Side-chain replacements in a minibinder against a winged helix-turn-helix regulator

The target was a winged helix-turn-helix transcriptional regulator from Micrococcales.

Target sequence: MTAETSRATAPDADLDTAVDVLRLLADRTRLAILGLLHDGELSVGAIAEHLARPVPAVSQHLAKLRGGRLVTTRRDGATVYYRMANEHIDALVLNVLHQAEHLRYDRPPHHH

Starting binder sequence: SIKNLTEEELEEYAVAYLAIFLEGRPEEFTEKMVEELKELVKQADEMGNAIIYGAAEIALQVGEKEVARKNQ

In silico complex, binder last:
Amino acid sequence: MTAETSRATAPDADLDTAVDVLRLLADRTRLAILGLLHDGELSVGAIAEHLARPVPAVSQHLAKLRGGRLVTTRRDGATVYYRMANEHIDALVLNVLHQAEHLRYDRPPHHH
Amino acid sequence: SIKNLTEEELEEYAVAYLAIFLEGRPEEFTEKMVEELKELVKQADEMGNAIIYGAAEIALQVGEKEVARKNQ
Repeated sequence: MTAETSRATAPDADLDTAVDVLRLLADRTRLAILGLLHDGELSVGAIAEHLARPVPAVSQHLAKLRGGRLVTTRRDGATVYYRMANEHIDALVLNVLHQAEHLRYDRPPHHH
Repeated sequence: SIKNLTEEELEEYAVAYLAIFLEGRPEEFTEKMVEELKELVKQADEMGNAIIYGAAEIALQVGEKEVARKNQ
């Protein structure tokens, strides 16, 4: 009865949003971008500089994150700043990054 | 009880609970959902899937807090 109970409390539209969020998180560059935004807002240029990646490549990932509502924007003159969309997304991303770090630490590369 | 799930099945369960979390509806979490989330977190950890783990674990944190609040 577990699956039926879950479906009764989560409309189909909400499920699609949750799937989209998970799929957007399943990308190394997008996770790195979100990790940078956890501490505050950044422009595309600042993000590209931190990641040592071309601005157009970072901009494409940011467009996907904004389309999925994982990030929002604020304008200050000619500069657009990106930030985490809300506290729920921020908490989710933090948990994912913490677990990813634990997996790397718990897999020692020894032998020989 | 939900044991020995495939990764796809584990994702399907985690998505349902993640949707509740993302909508900010903590009052929808029940004791049964919390027990399932504990198992989902355990299986995601064993599988090494950080994304499913993170989704299930944040929902579990919120669900446990809400169930505790309801039992006061």

All structures and binding effects described here were computed, and none was measured.

Variant 1. The predicted affinity of the E23→S variant, set against the starting binder, came out ahead. E23, in binder helix 1, had placed a negative charge close to target D14. The neutral serine made no lasting contact, so the benefit probably came from removing repulsion. Binder A16 and K32 also picked up target A8 and S6, respectively, and binder M33 shifted from target T9 to A8. This variant became the parent sequence, the base for further replacements.

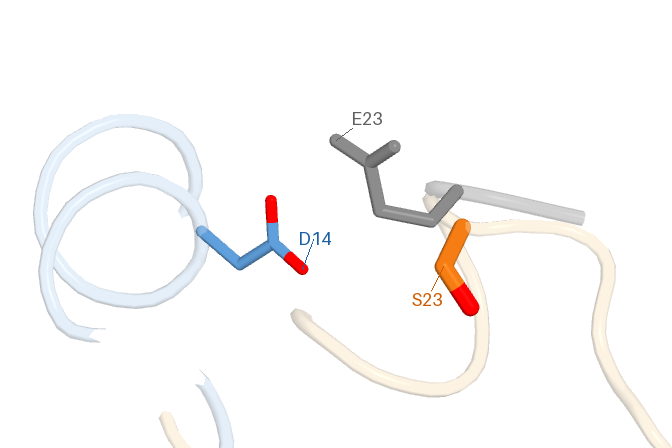
E23→S and target D14, with the old side chain in gray, the new one in orange and the target in blue. Throughout, dashed lines are the polar contacts of just the one model drawn; only those that persist from model to model count as bonds in the text.

Variant 2. Note on A50→H + A55→F: predicted binding went down sharply. In binder helix 3, A50 had rested against target Q99 and A100, while A55 had grazed target L22 and L92. The variant could not be placed reliably on the target. Crowding by a larger ring was plausible, but neither replacement could be singled out.

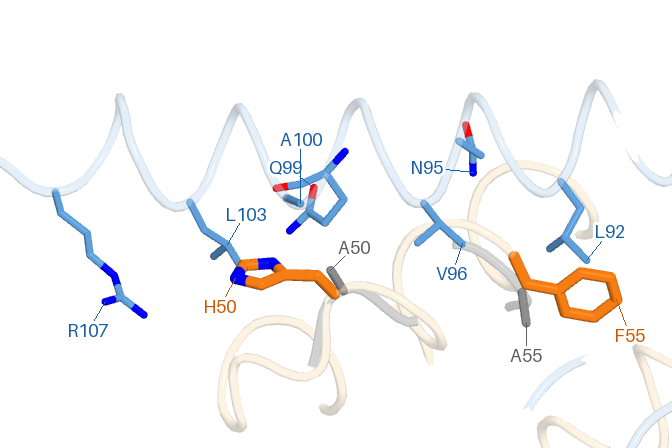
A50→H + A55→F laid onto the parent's pose, with target L92, N95, V96, Q99, A100, L103 and R107.

Variant 3. Within the binder, the L22→T change greatly decreased predicted affinity for the target. The helix 1 leucine had packed against target A18, and with threonine no dependable binding arrangement emerged. The shorter, more polar side chain probably could not cover this hydrophobic spot.

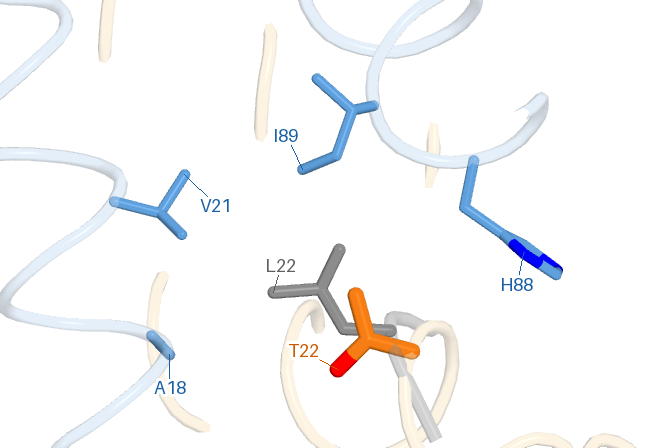
L22→T laid onto the parent's pose, with target A18, V21, H88 and I89.

Variant 4. Set against the parent sequence, the I58→T variant came out ahead in computed affinity. Isoleucine in helix 3 had touched target A91. Threonine kept that contact, added target L92 and hydrogen-bonded to target N95. Binder Q61 also gained a hydrogen bond to N95, while binder E57 traded its own for packing, and binder K32 and I51 lost target S6 and A26, respectively. A small side chain bearing both methyl and hydroxyl groups appeared to suit this partly polar patch. T58 was carried forward.

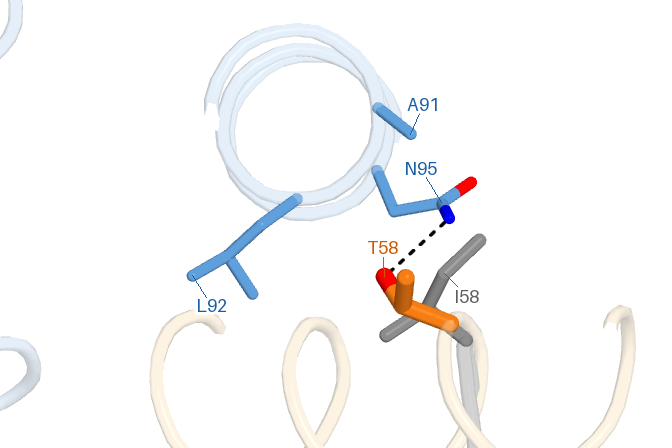
I58→T with target A91, L92 and N95.

Variant 5. Note on E57→M: modelled binding stayed put. Methionine lay against target N95 just as the helix 3 glutamate had, which suggested that the contact did not need a negative charge. The parent sequence kept E57.

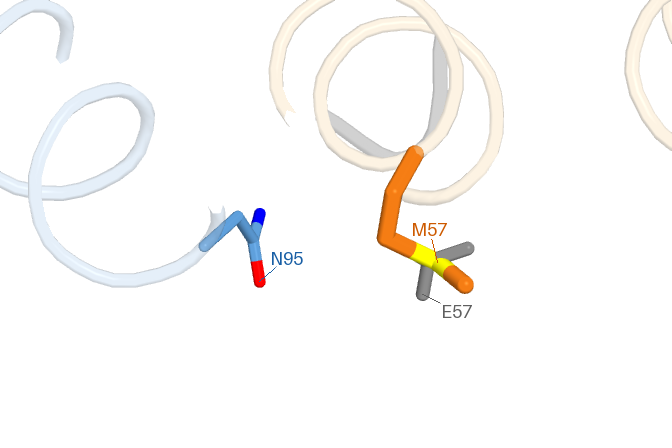
E57→M beside target N95.

Variant 6. Within the binder, F21→Y + T58→F greatly decreased expected affinity. F21 in helix 1 had met target H88, and T58 had engaged target A91, L92 and N95. No trustworthy complex was obtained for the pair. Phenylalanine at 58 added bulk and removed the hydrogen-bonding hydroxyl, a possible cause, though its effect could not be separated from the tyrosine's.

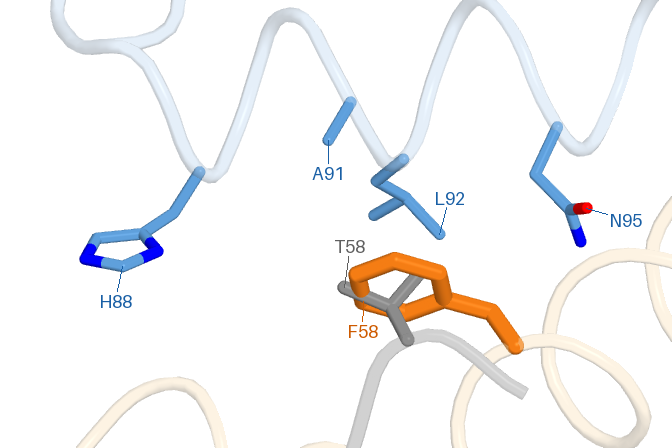
T58→F with target H88, A91, L92 and N95.

Variant 7. The predicted affinity of the E57→K variant came out even with the parent sequence. Lysine preserved the packing against target N95. Elsewhere, binder E12 formed a salt bridge with target R7, and binder L18 lost target L92. Position 57 seemed to tolerate even a reversal of charge, and the replacement was not kept.

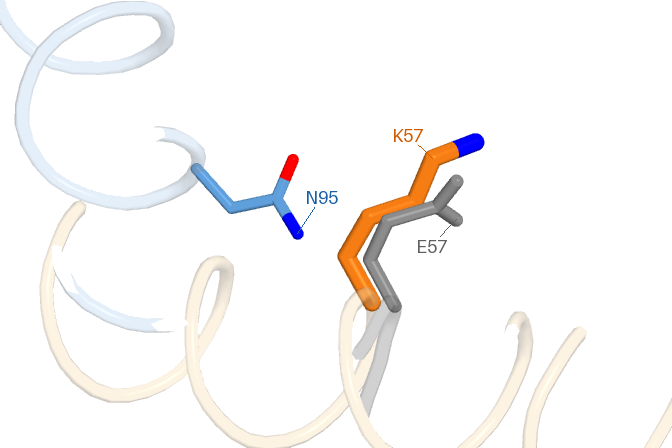
E57→K beside target N95.

Variant 8. Note on A19→W: computed binding fell steeply. The helix 1 alanine had fitted against target D14 and L15, whereas tryptophan retained only D14. Binder Y17 and L18 also lost target A8 and L92, respectively. The indole was probably too large for this close approach and disturbed the neighboring packing.

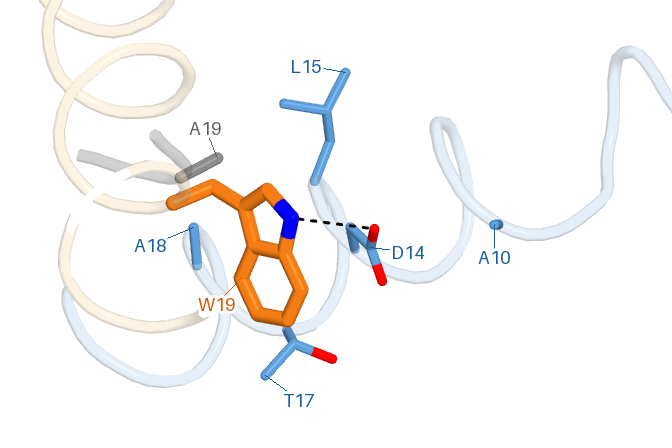
A19→W with target A10, D14, L15, T17 and A18.

Variant 9. Within the binder, the A50→Y change did not appreciably alter predicted affinity. Tyrosine kept alanine's contacts with target Q99 and A100 and reached target L31, V96 and L103 as well. There was evidently room for a ring here, which cast suspicion on A55→F in variant 2. The wider contact brought no advantage, and A50 stayed.

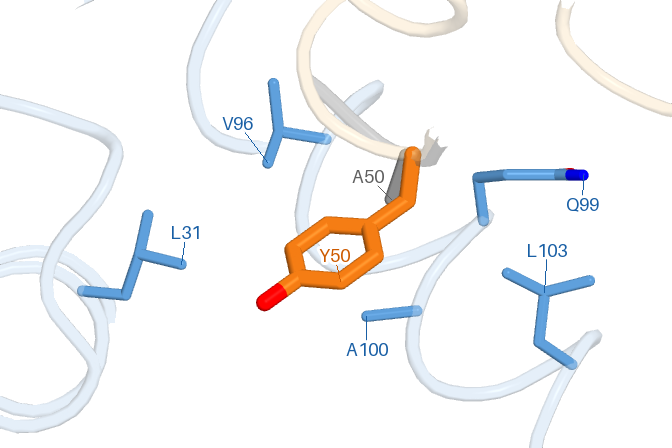
A50→Y with target L31, V96, Q99, A100 and L103.

Variant 10. The modelled affinity of the Y13→W variant, set against the parent sequence, came out far behind. Tyrosine in helix 1 had leaned on R7 in the target's N-terminal loop, and tryptophan touched both that residue and target S6. These contacts did not explain the loss.

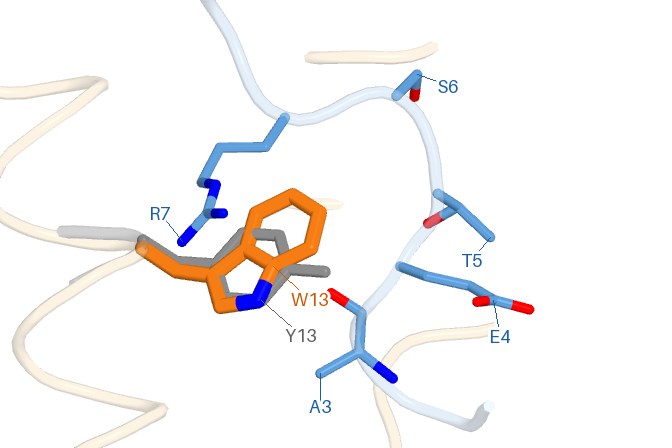
Y13→W with target A3, E4, T5, S6 and R7.

Variant 11. Note on G48→W: predicted binding went down. This glycine, in the loop before binder helix 3, had only brushed target L103. Tryptophan packed against target L103 and R107, while binder L18 lost target L92. Glycine permits backbone angles that other residues resist, so strain in the loop may have outweighed the new packing.

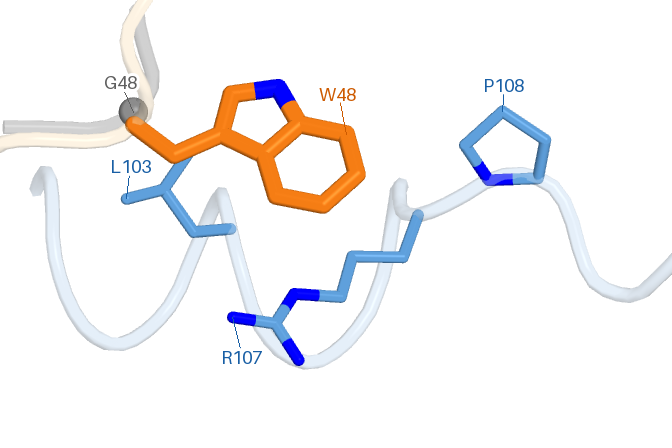
G48→W with target L103, R107 and P108.

Variant 12. Within the binder, Y13→E + F21→V increased predicted affinity for the target. In helix 1, glutamate replaced tyrosine's packing against target R7 with a salt bridge, and valine maintained phenylalanine's contact with target H88. Binder A55 gained target L22, while binder L18 and T58 lost target L92 and A91, respectively. Charge pairing and reduced bulk could each have helped, but neither replacement was tried alone. Both entered the parent sequence.

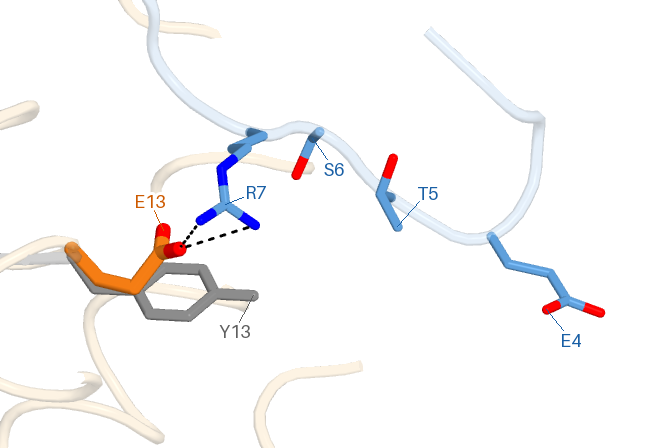
Y13→E with target E4, T5, S6 and R7.

Variant 13. The R25→Y variant came out far behind the new parent sequence in computed affinity. From the loop after binder helix 1, arginine had formed a salt bridge with target D14, whereas tyrosine found no stable partner. Losing that pair was the likely cause, consistent with the earlier benefit of removing a negative charge near the same aspartate.

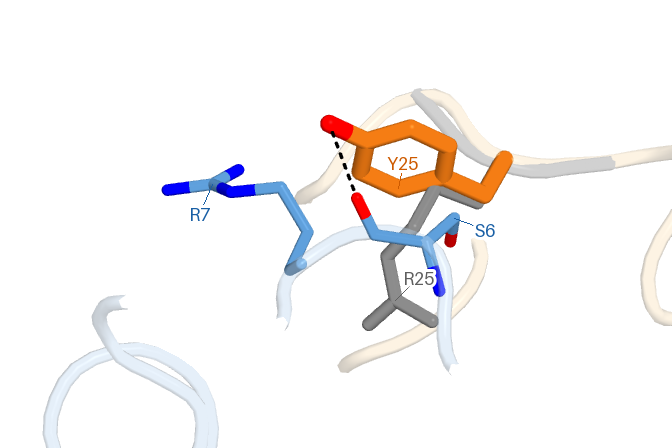
R25→Y with the parent binder laid onto the variant's pose, showing target S6 and R7.

Variant 14. Note on A50→Y + T58→K: expected binding dropped a long way. A50 had contacted target Q99 and A100, and T58 had touched target L92 and hydrogen-bonded to target N95. The variant's position on the target was uncertain. Since A50→Y had been tolerated in an earlier parent sequence, the long, charged lysine was the likelier cause, although it was not tested by itself.

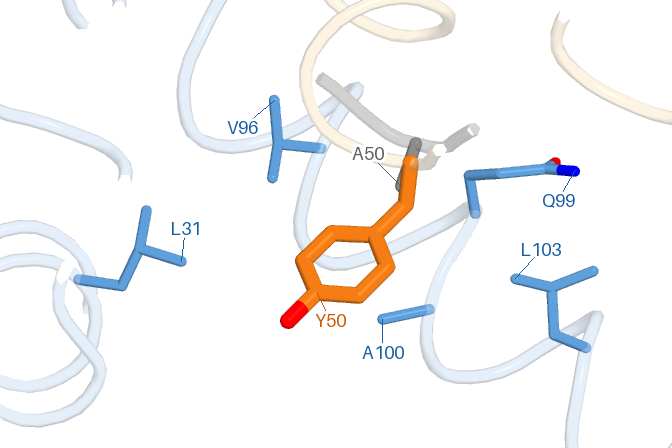
A50→Y among target L31, V96, Q99, A100 and L103.

Variant 15. Within the binder, the D45→E change left modelled affinity about the same. Aspartate in helix 2 had hydrogen-bonded to target Q99, while the longer glutamate only skimmed target Q99 and L103. Binder E13 gained target T5, and binder Y17 and M33 gained target R7. Either the hydrogen bond mattered little or these contacts offset its loss. D45 was retained.

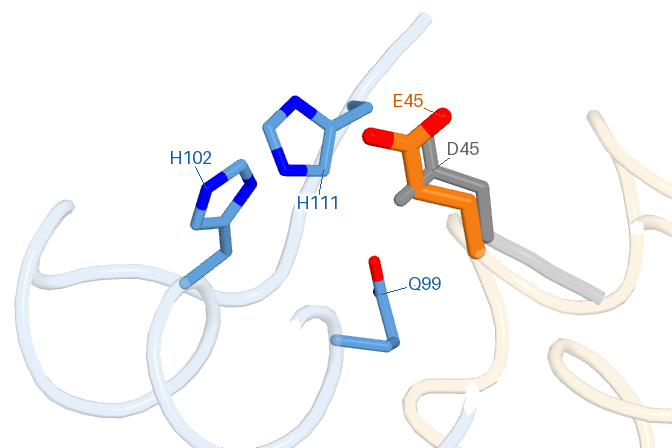
D45→E with target Q99, H102 and H111.

Variant 16. The predicted affinity of the K32→N + E57→Q variant, set against the parent sequence, came out even. Neither lysine nor asparagine at position 32 in helix 2 held a persistent target contact, and glutamine at 57 lay against target N95 as glutamate had. The unchanged contacts fitted the outcome, and neither replacement was kept.

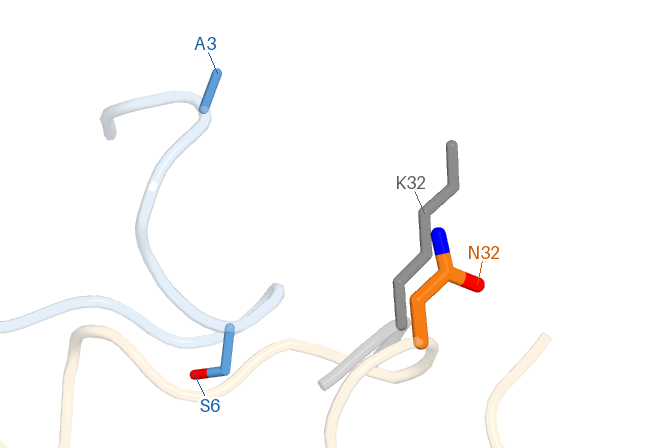
K32→N with target A3 and S6.

Variant 17. Note on E57→P: computed binding went down sharply. Proline still touched target N95, but binder D45 and A50 lost their contacts with target Q99, and binder V15 lost target V19. A hydrogen bond from binder E13 to the backbone of target A8 and renewed packing of binder L18 against target L92 did not compensate. As methionine, lysine and glutamine had been tolerated here, proline probably acted by distorting helix 3.

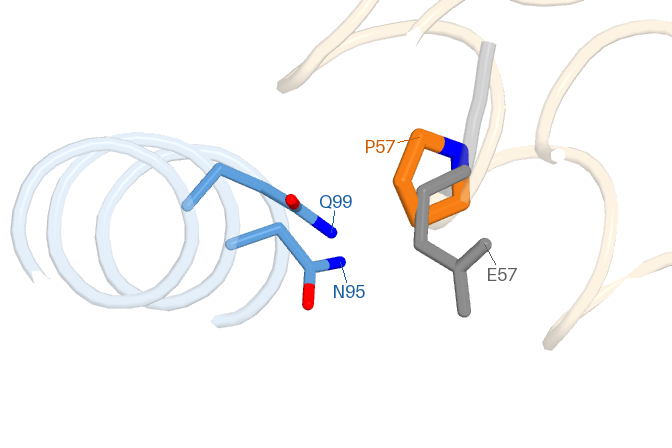
E57→P with target N95 and Q99.

Variant 18. Within the binder, the L22→W change greatly decreased predicted affinity. Leucine had covered target A18 and V21, whereas tryptophan met target V21, I89 and L92. Binder L18 lost target A18 and L22, and the salt bridge from binder R25 to target D14 broke. Binder Y17, M33 and E36 gained contacts with the target's N-terminal loop. Taken with the threonine result, this suggested that the site needed a hydrophobic side chain of about leucine's size.

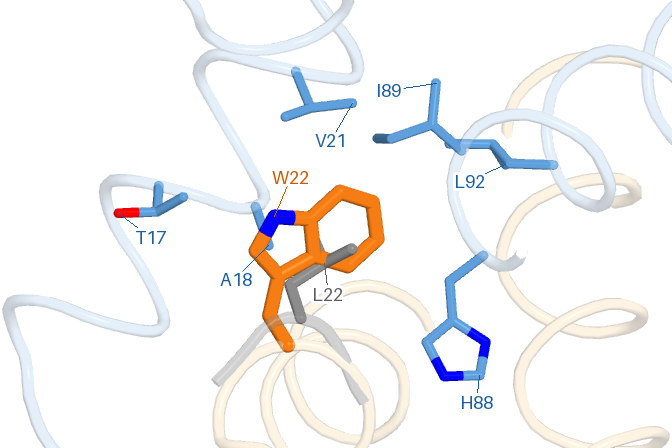
L22→W with target T17, A18, V21, H88, I89 and L92.

Variant 19. Set against the parent sequence, the A50→P variant came out even in expected affinity. Proline kept the contacts with target Q99 and A100 and added target L103, while binder I20 gained target A8. Unlike position 57, position 50 lay at the start of helix 3, where proline's missing backbone hydrogen bond probably cost little. The replacement was not carried forward.

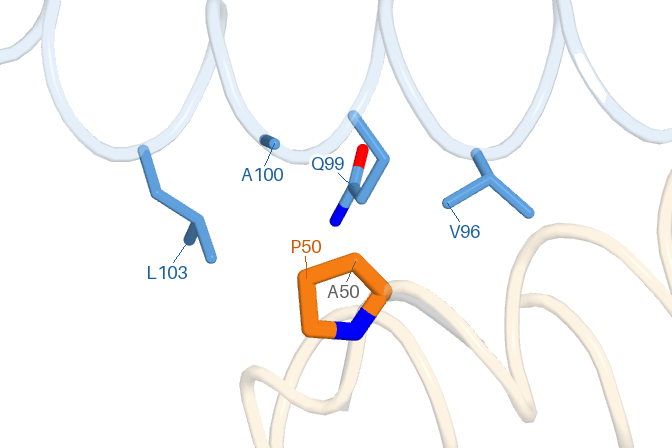
A50→P with target V96, Q99, A100 and L103.

The best design was variant 12, which carried Y13→E + F21→V + E23→S + I58→T. Its predicted binding was far better than that of the starting binder, and its interface was modelled with confidence.

Final binder sequence: SIKNLTEEELEEEAVAYLAIVLSGRPEEFTEKMVEELKELVKQADEMGNAIIYGAAETALQVGEKEVARKNQ

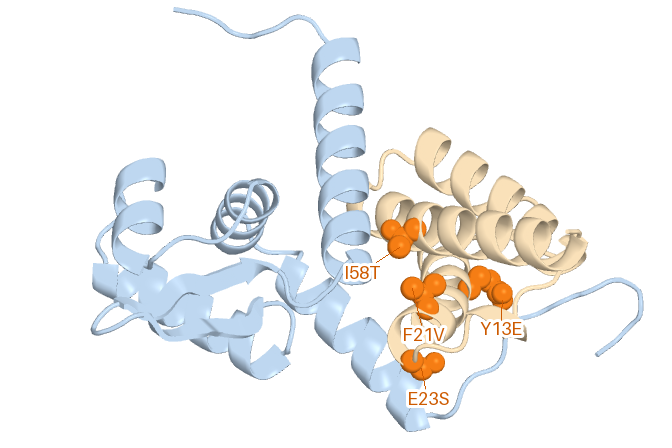
The whole final complex, with the target in pale blue, the binder in pale orange and side chains that differ from the start as orange spheres.

Against this target, the predictions favored a compact hydrophobic center. Binder V15, L18, A19 and L22 in helix 1 covered target L15, A18, V19, V21 and L22, while binder I51 and A55 in helix 3 together met target L22, L25 and V96. Alanine was preferred to tryptophan at binder position 19, and leucine to both threonine and tryptophan at 22. Valine at 21 was enough to contact target H88.

Around that center, the predictions favored matched polar groups: arginine at binder position 25 and a neutral residue at 23 near target D14, and a small hydrogen-bonding residue at 58, joined by binder Q61, against target N95. Glutamate at 13 paired with target R7, though its benefit was seen only together with valine at 21. Binder positions 50 and 57 accepted varied side chains without gain. The changes to avoid were tryptophan at binder positions 13, 19, 22 or 48, loss of the arginine at 25, proline at 57 and, on the weaker evidence of paired replacements, large side chains at 55 or 58.